# Reshaping an antibody Fv against Elongin-B

The target is Elongin-B: NTSQDVFLMIRRHKTTIFTDAKESSTVYELKRIVEGILKRPPEEQRLYKDDQLLEDTKTLGDCGFTSQTARPQAPATVGLALRTA

The starting Fv, with VH and VL each numbered sequentially: VH: EVQLQESGPSLVKPSQTLSLTCSVTGDSITRFEWSWIRKFPGNKLEYMGYILLGGDTYYHPSLKSRISITRDTSKNQYYLQLNSVTTEDTATYYCARGLLDYWGQGTSVTVSS VL: DIVLTQSPATLSVTPGDSVSLSCRASQSVNSLLHWYQQKSHESPRLLIKYASQRVSGIPSRFSGSGSGTDFTLSINSVETEDFGMYFCQQSNTRNPTFGGGTKLEIK

This is the structural model for those sequences.
């Protein structure tokens, strides 16, 4: 079947980005979406679920973001930290 | 474009079961969550319940004993069943998608002897 | 249940006025608070999602603010097509709820 959507709140300090992605998308692909919004390349981004650093090659589903829990009415939180170049 | 259309009876007798259908076009019902909302006389809205992508359902606590939301993915339809209706169930019933960004046009249901 | 209290219940204004509609939650709903408009004989229309994000196609005169328990929908320079009911709705719990609504009417 076609991969389902997950709805996310990507948070850094007091900044929140609301976006959606495919459950089958990789963490790296999510970093590319963040790059389009914040203009910071994936290499400068670290994404977290709770306190766990997310690996670029894992899918969002593998990281625990599913269409059942990352819902449009109740998006799941992804932490974001940025490094200096 | 996504479109939702409610259908069902406009008049139901007390103690009977109200059954409504939401027909969805332009989207697959397996890709989103789908809700039933009703508006009472006096412009009050009630979020009745919803069905998630995987088929799990959640219902308003006051309705939990008599409400059922189901779906038929082959027909791209989902359904509301409300048992043991009273005149207090008279309302306009709406189906809606996801973050309630698409709504049906609504169907008026009167519960009366 | 999370109770959403909207005030005022009715707001009478002249086109061109700027207005603010209040929604207060009985406990925190974080930013999972959404605003809908419903005109006579129409279905509700989503205006603002996640407290402050205007939905595509909604005029820029509509804006939302707030987090936690206190939320505001603002309409700059009300137009004649803006009259109708406005509802807030929270989705922070598995039992989403609507506020009682504010009627925006012409003075």
């Amino acid at each position: 079947n076609t991969s389902q959507d997950v709805f996310l709140m990507i948070r850094r300090h007091k900044t929140t980005i609301f976006t959606d992605a495919k459950e089958s998308s990789t963490v790296y692909e999510l970093k590319r979406i963040v790059e389009g919004i914040l203009k910071r390349p994936p290499e400068e981004q670290r994404l977290y679920k709770d306190d766990q650093l997310l690996e670029d090659t894992k899918t969002l589903g593998d990281c625990g973001f599913t269409s059942q829990t990352a819902r449009p009415q109740a998006p799941a939180t992804v932490g974001l930290a940025l490094r200096t170049a | 474009e996504v479109q939702l259309q409610e259908s069902g009876p406009s008049l139901v007798k007390p103690s009977q079961t109200l059954s409504l259908t939401c027909s969805v076009t332009g989207d697959s019902i397996t890709r989103f969550e789908w809700s039933w909302i009703r508006k009472f006389p006096g412009n009050k809205l009630e979020y009745m319940g919803y069905i998630l992508l995987g088929g799990d359902t959640y219902y308003h606590p006051s309705l939990k004993s008599r409400i059922s939301i189901t779906r038929d993915t082959s027909k791209n339809q989902y359904y509301l069943q409300l048992n043991s209706v009273t005149t207090e169930d008279t309302a306009t019933y709406y189906c809606a998608r996801g973050l309630l960004d698409y709504w049906g046009q609504g169907t008026s249901v009167t519960v009366s002897s | 249940d999370i109770v959403l209290t909207q005030s005022p219940a009715t707001l009478s204004v002249t086109p061109g006025d700027s207005v603010s509609l209040s929604c207060r939650a009985s406990q925190s709903v974080n930013s999972l608070l959404h605003w809908y408009q419903q005109k006579s004989h129409e279905s509700p229309r989503l205006l603002i999602k996640y407290a402050s994000q205007r939905v595509s196609g909604i005029p820029s005169r509509f804006s939302g603010s707030g987090s936690g328990t206190d939320f505001t929908l603002s309409i700059n320079s009300v137009e004649t097509e803006d009259f109708g009911m406005y509802f807030c709705q929270q989705s922070n719990t598995r039992n989403p709820t609507f506020g009682g609504g504010t009627k925006l009417e012409i003075k």

Every structure and outcome here is predicted, and none rests on a measurement.

## 1. VH L52D and VL Y50S

VH L52 rests on target R71, while VL Y50 lies against target F18 and P75 and hydrogen-bonds to the P72 backbone. What happens when both become small and polar?

Predicted affinity decreases, so the starting design remains the reference. The Fv docks differently: VH D52 forms a salt bridge with target R12 and contacts L82, while VL S50 finds no lasting partner. The new salt bridge apparently cannot replace the original fit.

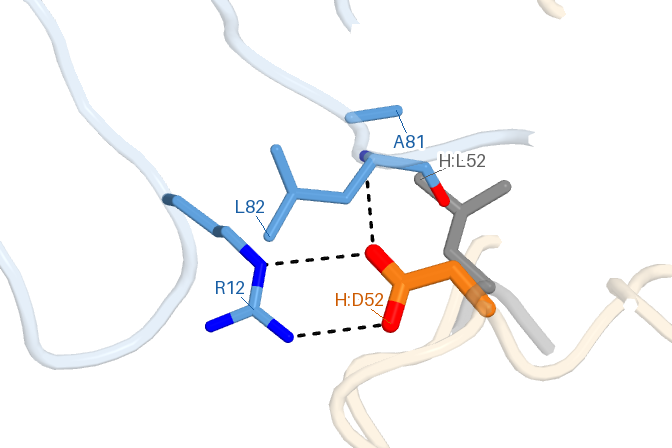
VH L52D near target R12, A81 and L82, with the old binder overlaid on the new pose, the old side chain gray, the new orange and the target blue. Only one of the repeated predictions is pictured each time, with dashes for its possible hydrogen bonds; the text follows the consensus of the predictions, so the two can differ.

## 2. VH L53V and VL Y50G

Can VH L53, which touches target Q4, shrink while VL Y50 surrenders its ring beside target F18 and P75?

The pair is predicted to be harmful. No reliable binding arrangement emerges, plausibly because glycine leaves that nonpolar patch uncovered.

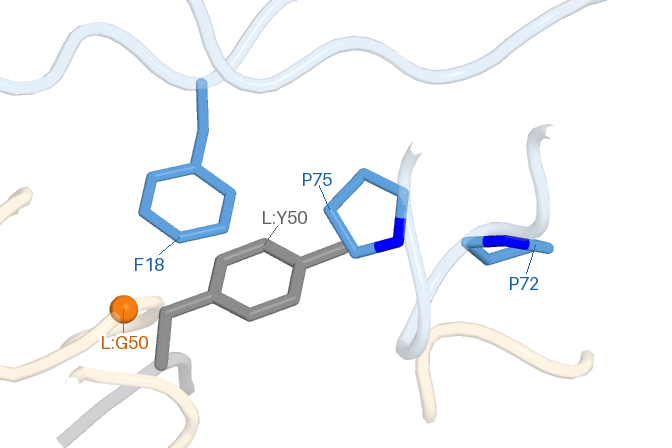
VL Y50G beside target F18, P72 and P75.

## 3. VH R31Y and VH E33F

VH R31 sits near a like charge, target K22, whereas VH E33 forms a salt bridge with target R71 and touches P72. Would aromatic rings serve better?

The modelled interface deteriorates sharply, and the Fv cannot be placed with confidence. Losing the salt bridge probably outweighs any relief from repulsion.

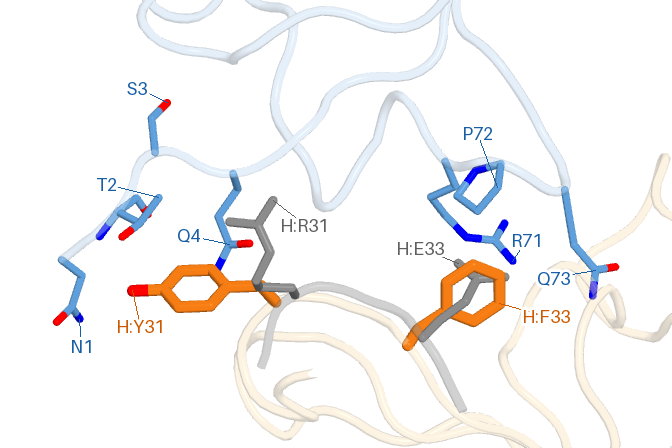
VH R31Y and E33F overlaid on the earlier pose, near target Q4, R71 and P72.

## 4. VH L99G and VL N30S

VH L99 presses against target P72 and Q73, while VL N30 has no regular partner. What follows from trimming both?

Predicted affinity increases, making this the reference. The VH G99 backbone and VL Y36 now hydrogen-bond to target Q73, replacing bonds from VH Y47 and G98, and VH R31 meets target Q4. Glycine may give Q73 room to settle. VL S30 stays disengaged, though its contribution is not tested separately.

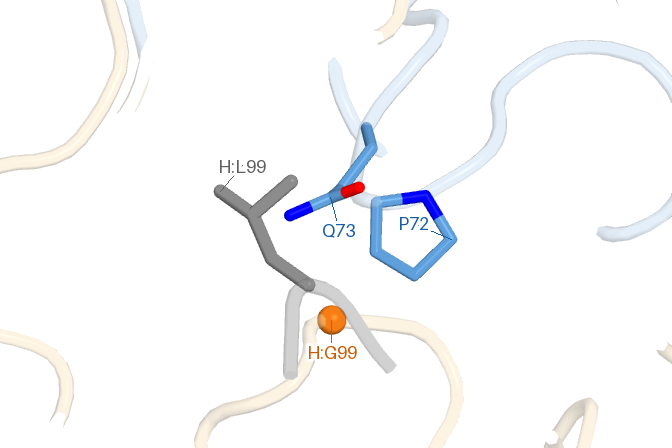
VH L99G beside target P72 and Q73.

## 5. VL H34I and VL Y50F

VL H34 lies against target Q73, and the VL Y50 hydroxyl bonds to the backbone of target P72. Can nonpolar side chains do their work?

These mutations are predicted to be severely damaging. VL F50 covers target F18, Q73 and P75 without the hydrogen bond, and VL I34 only grazes Q73. VL L32 also loses target P75. Nonpolar contact alone seems insufficient here.

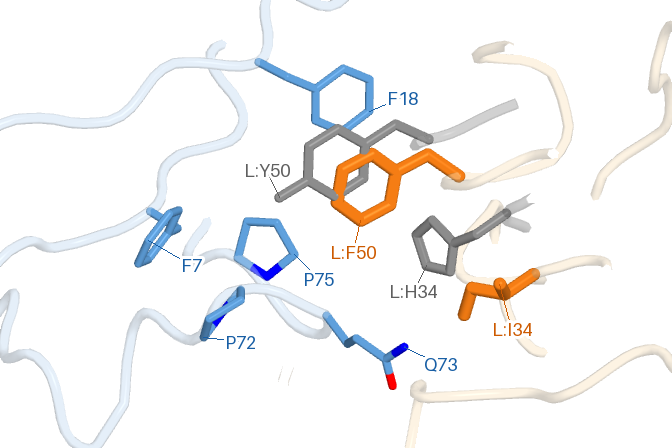
VL Y50F and H34I among target F18, P72, Q73 and P75.

## 6. VH L100R and VL Y50R

What if arginine replaces both VH L100, which brushes target Q73, and VL Y50, which covers target F18 and P75?

Predicted affinity decreases steeply, with no dependable pose. Long, charged side chains are probably hard to accommodate against this uncharged surface.

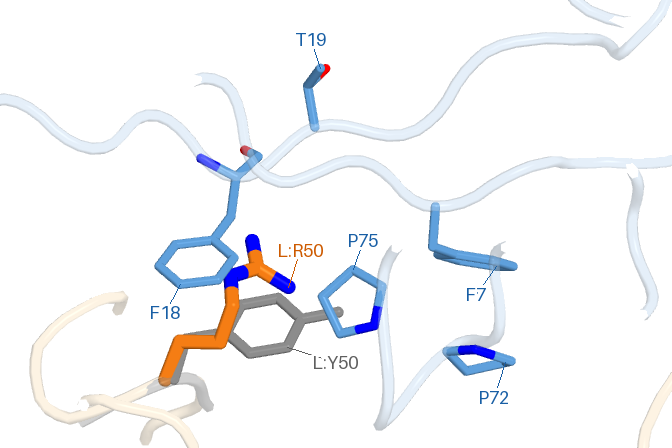
VL Y50R overlaid on the earlier pose, near target F18, P72 and P75.

## 7. VH E33Q and VL Y50I

VH E33 pairs with target R71, and VL Y50 bonds to the backbone of target P72. Will a neutral amide and a branched hydrocarbon substitute?

Together they are predicted to be very harmful. VH Q33 keeps target P72 but loses R71, while VL I50 touches target F18 and P75 without bonding to P72. Either missing polar interaction could explain the result.

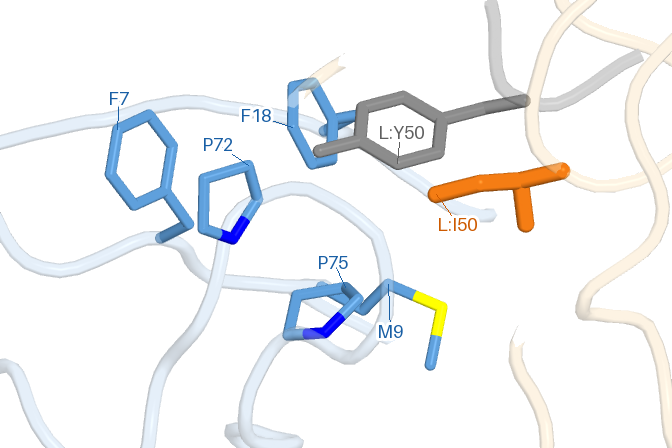
VL Y50I near target F18, P72 and P75.

## 8. VH G99L and VL Q53R

The VH G99 backbone bonds to target Q73, and VL Q53 to the backbone of target F18. How do larger residues fare?

The modelled interface deteriorates greatly. VH L99 leans on target P72 and Q73, and VL R53 on target F18, but both hydrogen bonds disappear. Bulk looks like a poor exchange for them, consistent with step 4.

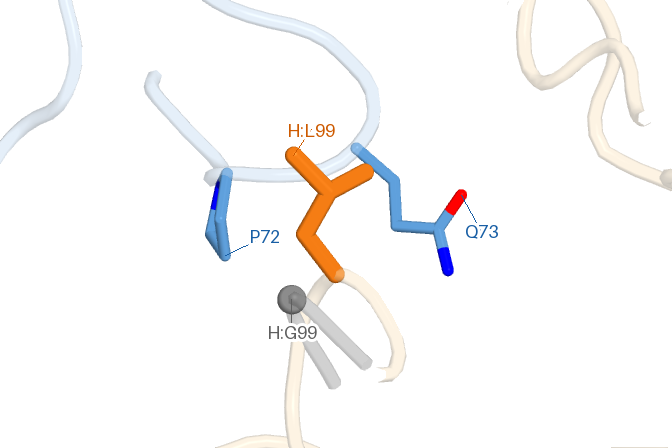
VH G99L beside target P72 and Q73.

## 9. VH G54N and VH G99T

VH G54 scarcely reaches target Q68, while VH G99 bonds to target Q73. Would modest polar side chains suit these sites?

The combination is predicted to be damaging. VH N54 meets target Q68 and VH T99 meets target P72, with further packing gained nearby. The backbone bond to target Q73 is lost, however, and may matter more.

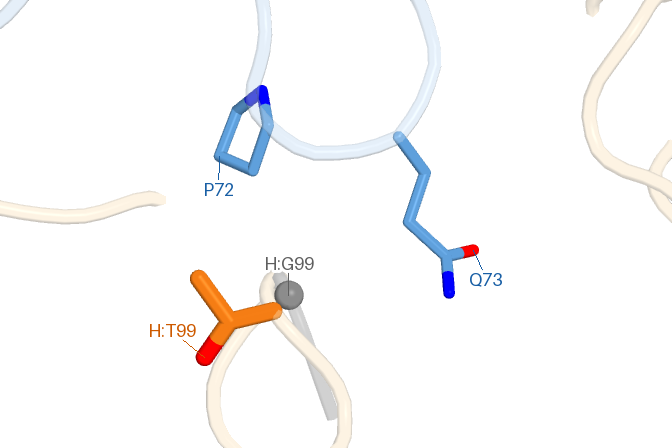
VH G99T next to target P72 and Q73.

## 10. VH G54N and VL S91G

Suppose VH G54, at the edge of target Q68, again becomes asparagine. What if its companion mutation removes the side chain of VL S91, which touches target Q73 and bonds to its backbone?

This pairing is predicted to be advantageous and becomes the reference. VH N54 rests on target Q68, VH Y50 gains target R71, and VL L32 gains target F18, although VL G91 gives up the hydrogen bond. The extra room may let neighbours close in. The result also points to VH G99T as the likelier problem in step 9.

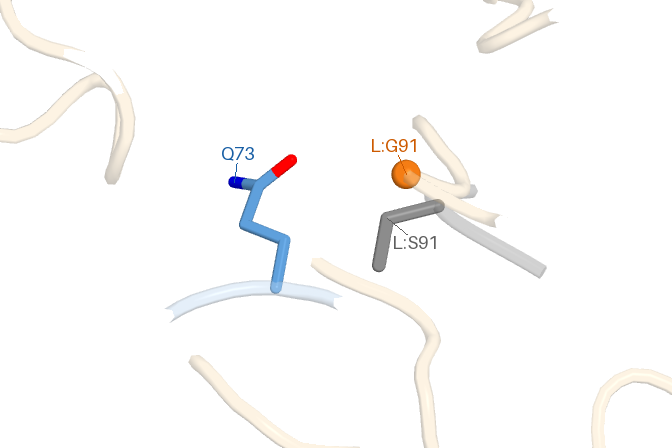
VL S91G beside target Q73.

## 11. VH L53T and VL N92A

VH L53 contacts target Q4, and VL N92 has no persistent contact. What do threonine and alanine bring?

The modelled interface improves, and both mutations join the reference. VH T53 keeps target Q4, nestles against S67 and hydrogen-bonds to S67 and Q68. VL A92 merely skims target Q73 and A74. A small hydroxyl-bearing residue suiting this polar loop is the likelier explanation, though neither mutation is isolated.

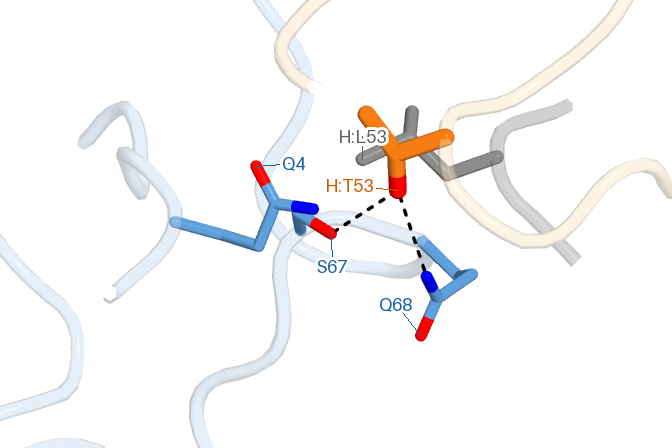
VH L53T among target Q4, S67 and Q68.

## 12. VH G99N and VH L100E

Target Q73 bonds to the VH G99 backbone and lightly touches VH L100. Does it welcome more polar neighbours?

Predicted affinity decreases substantially. VH E100 does bond to target Q73, but VH N99 sits on target P72 without the backbone bond, and VL H34 loses its hold on Q73. Partly burying a carboxylate may add to the cost.

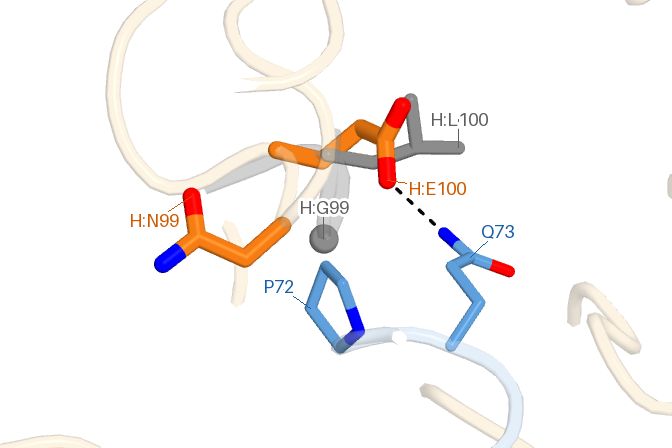
VH G99N and L100E beside target P72 and Q73.

## 13. VH N54T and VL Y50I

VH N54 lies on target Q68, and VL Y50 engages target F18, P72 and P75. Can the present reference accept branched replacements?

The change is predicted to be highly damaging. Both new residues keep the local packing, but the bond to target P72 vanishes, and VH E33 and L52 no longer pack against target R71. As in step 7, isoleucine seems an incomplete substitute for tyrosine.

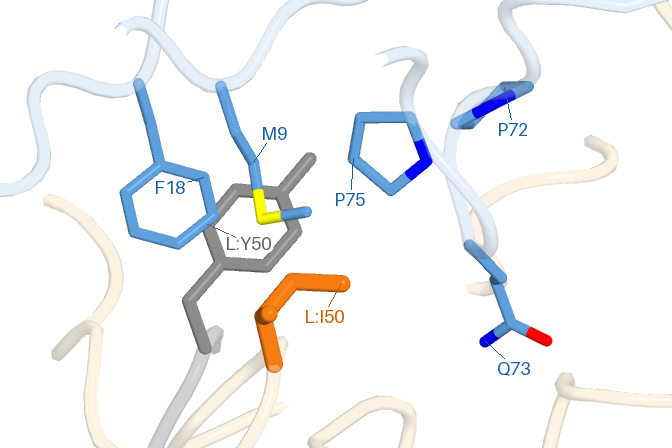
VL Y50I among target F18, P72, Q73 and P75.

## 14. VH F32I and VH L100I

VH F32 and L100 make only glancing contact with target D5 and Q73, respectively. What does isoleucine do at both?

The modelled interface deteriorates. VH I32 reaches target F7 and P72, and VH I100 meets target P72 and Q73. Yet target Q73 regains its bond to VH Y47 and loses the one to VH G99, a partial reversal of step 4 that may offset the added packing.

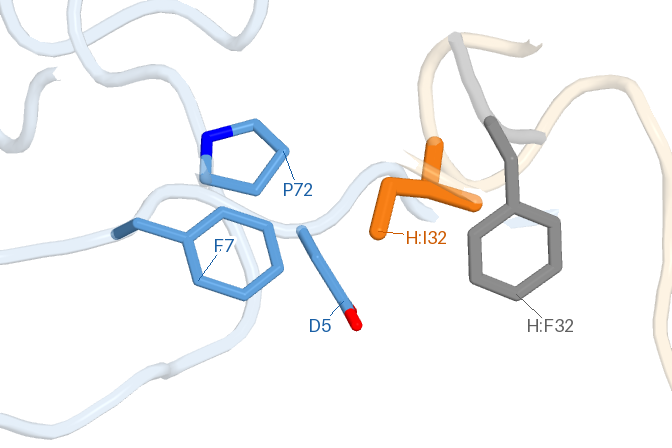
VH F32I near target D5, F7 and P72.

## 15. VH E33L and VH T53Q

VH E33 pairs with target R71, while VH T53 bonds to target S67 and Q68. How do leucine and a longer polar residue compare?

They are predicted to be strongly harmful, leaving no trustworthy pose to inspect. Removal of the acid is a likely cause, echoing steps 3 and 7.

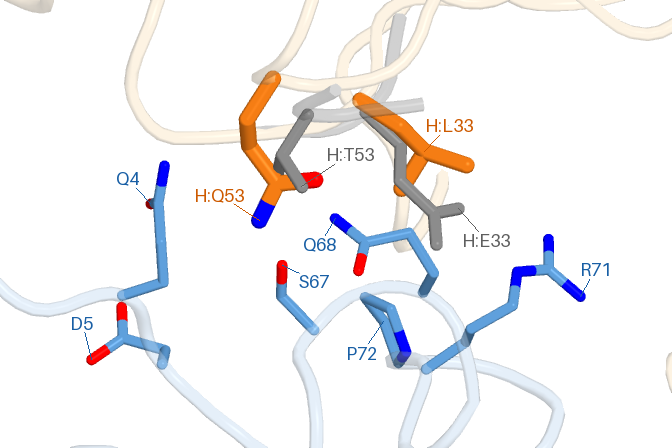
VH T53Q and E33L overlaid on the earlier pose, near target S67, Q68 and R71.

## 16. VH R31K and VH T53K

In the reference, VH R31 forms a salt bridge with target D5 despite nearby K22, and VH T53 bonds to target S67 and Q68. Can lysine fill both roles?

Predicted affinity decreases, and the reference stands. VH K31 loses the salt bridge and just brushes target Q4. VH K53 touches target S67 and bonds to the D5 backbone, apparently too long to reproduce threonine's hydrogen bonds.

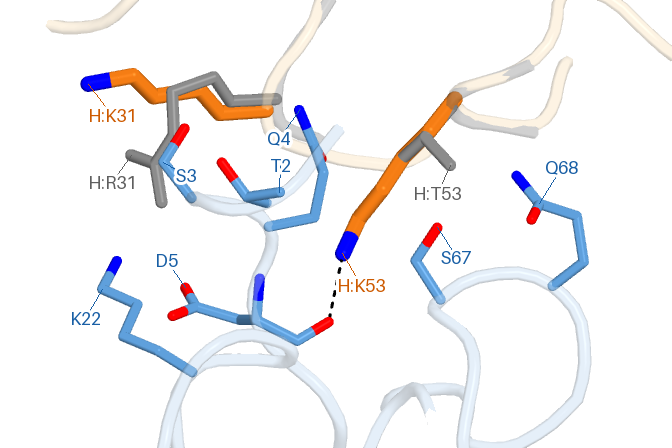
VH T53K and R31K near target Q4, D5, K22, S67 and Q68.

## What the predictions favor

The best design comes from step 11 and carries VH L53T, G54N and L99G with VL N30S, S91G and N92A. Its interface is confidently modelled and predicted to be far better than the starting one.

Its sequence is: VH: EVQLQESGPSLVKPSQTLSLTCSVTGDSITRFEWSWIRKFPGNKLEYMGYILTNGDTYYHPSLKSRISITRDTSKNQYYLQLNSVTTEDTATYYCARGGLDYWGQGTSVTVSS VL: DIVLTQSPATLSVTPGDSVSLSCRASQSVSSLLHWYQQKSHESPRLLIKYASQRVSGIPSRFSGSGSGTDFTLSINSVETEDFGMYFCQQGATRNPTFGGGTKLEIK

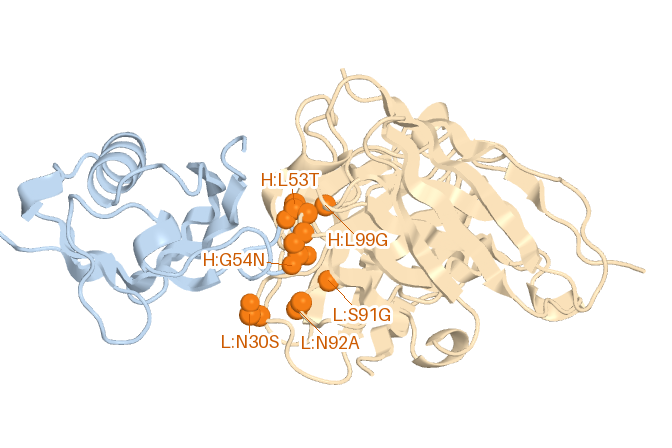
The final complex, with the target pale blue, the binder pale orange and side chains that differ from the start as orange spheres.

Because mutations come in pairs, each single-position preference is an inference. The predictions favor a grip centred on the target loop from R71 to P75. An acid at VH 33 pairs with target R71, supported by VH Y50 and L52. Tyrosine at VL 50 both covers target F18 and P75 and bonds to the P72 backbone. Target Q73 fits a polar pocket lined by VL H34, Y36 and Q89 and the backbone of a glycine at VH 99.

At the rim, the predictions favor threonine at VH 53 for target S67 and Q68, and arginine at VH 31 for target D5. Asparagine at VH 54 and small residues at VL 91 and 92 accompany predicted gains.

They argue against neutralizing VH E33, replacing VL Y50, adding a side chain at VH 99, charging VH 100 or putting long polar residues at VH 53. Extra packing appears not to pay when it displaces the polar bonds to target R71, P72 and Q73.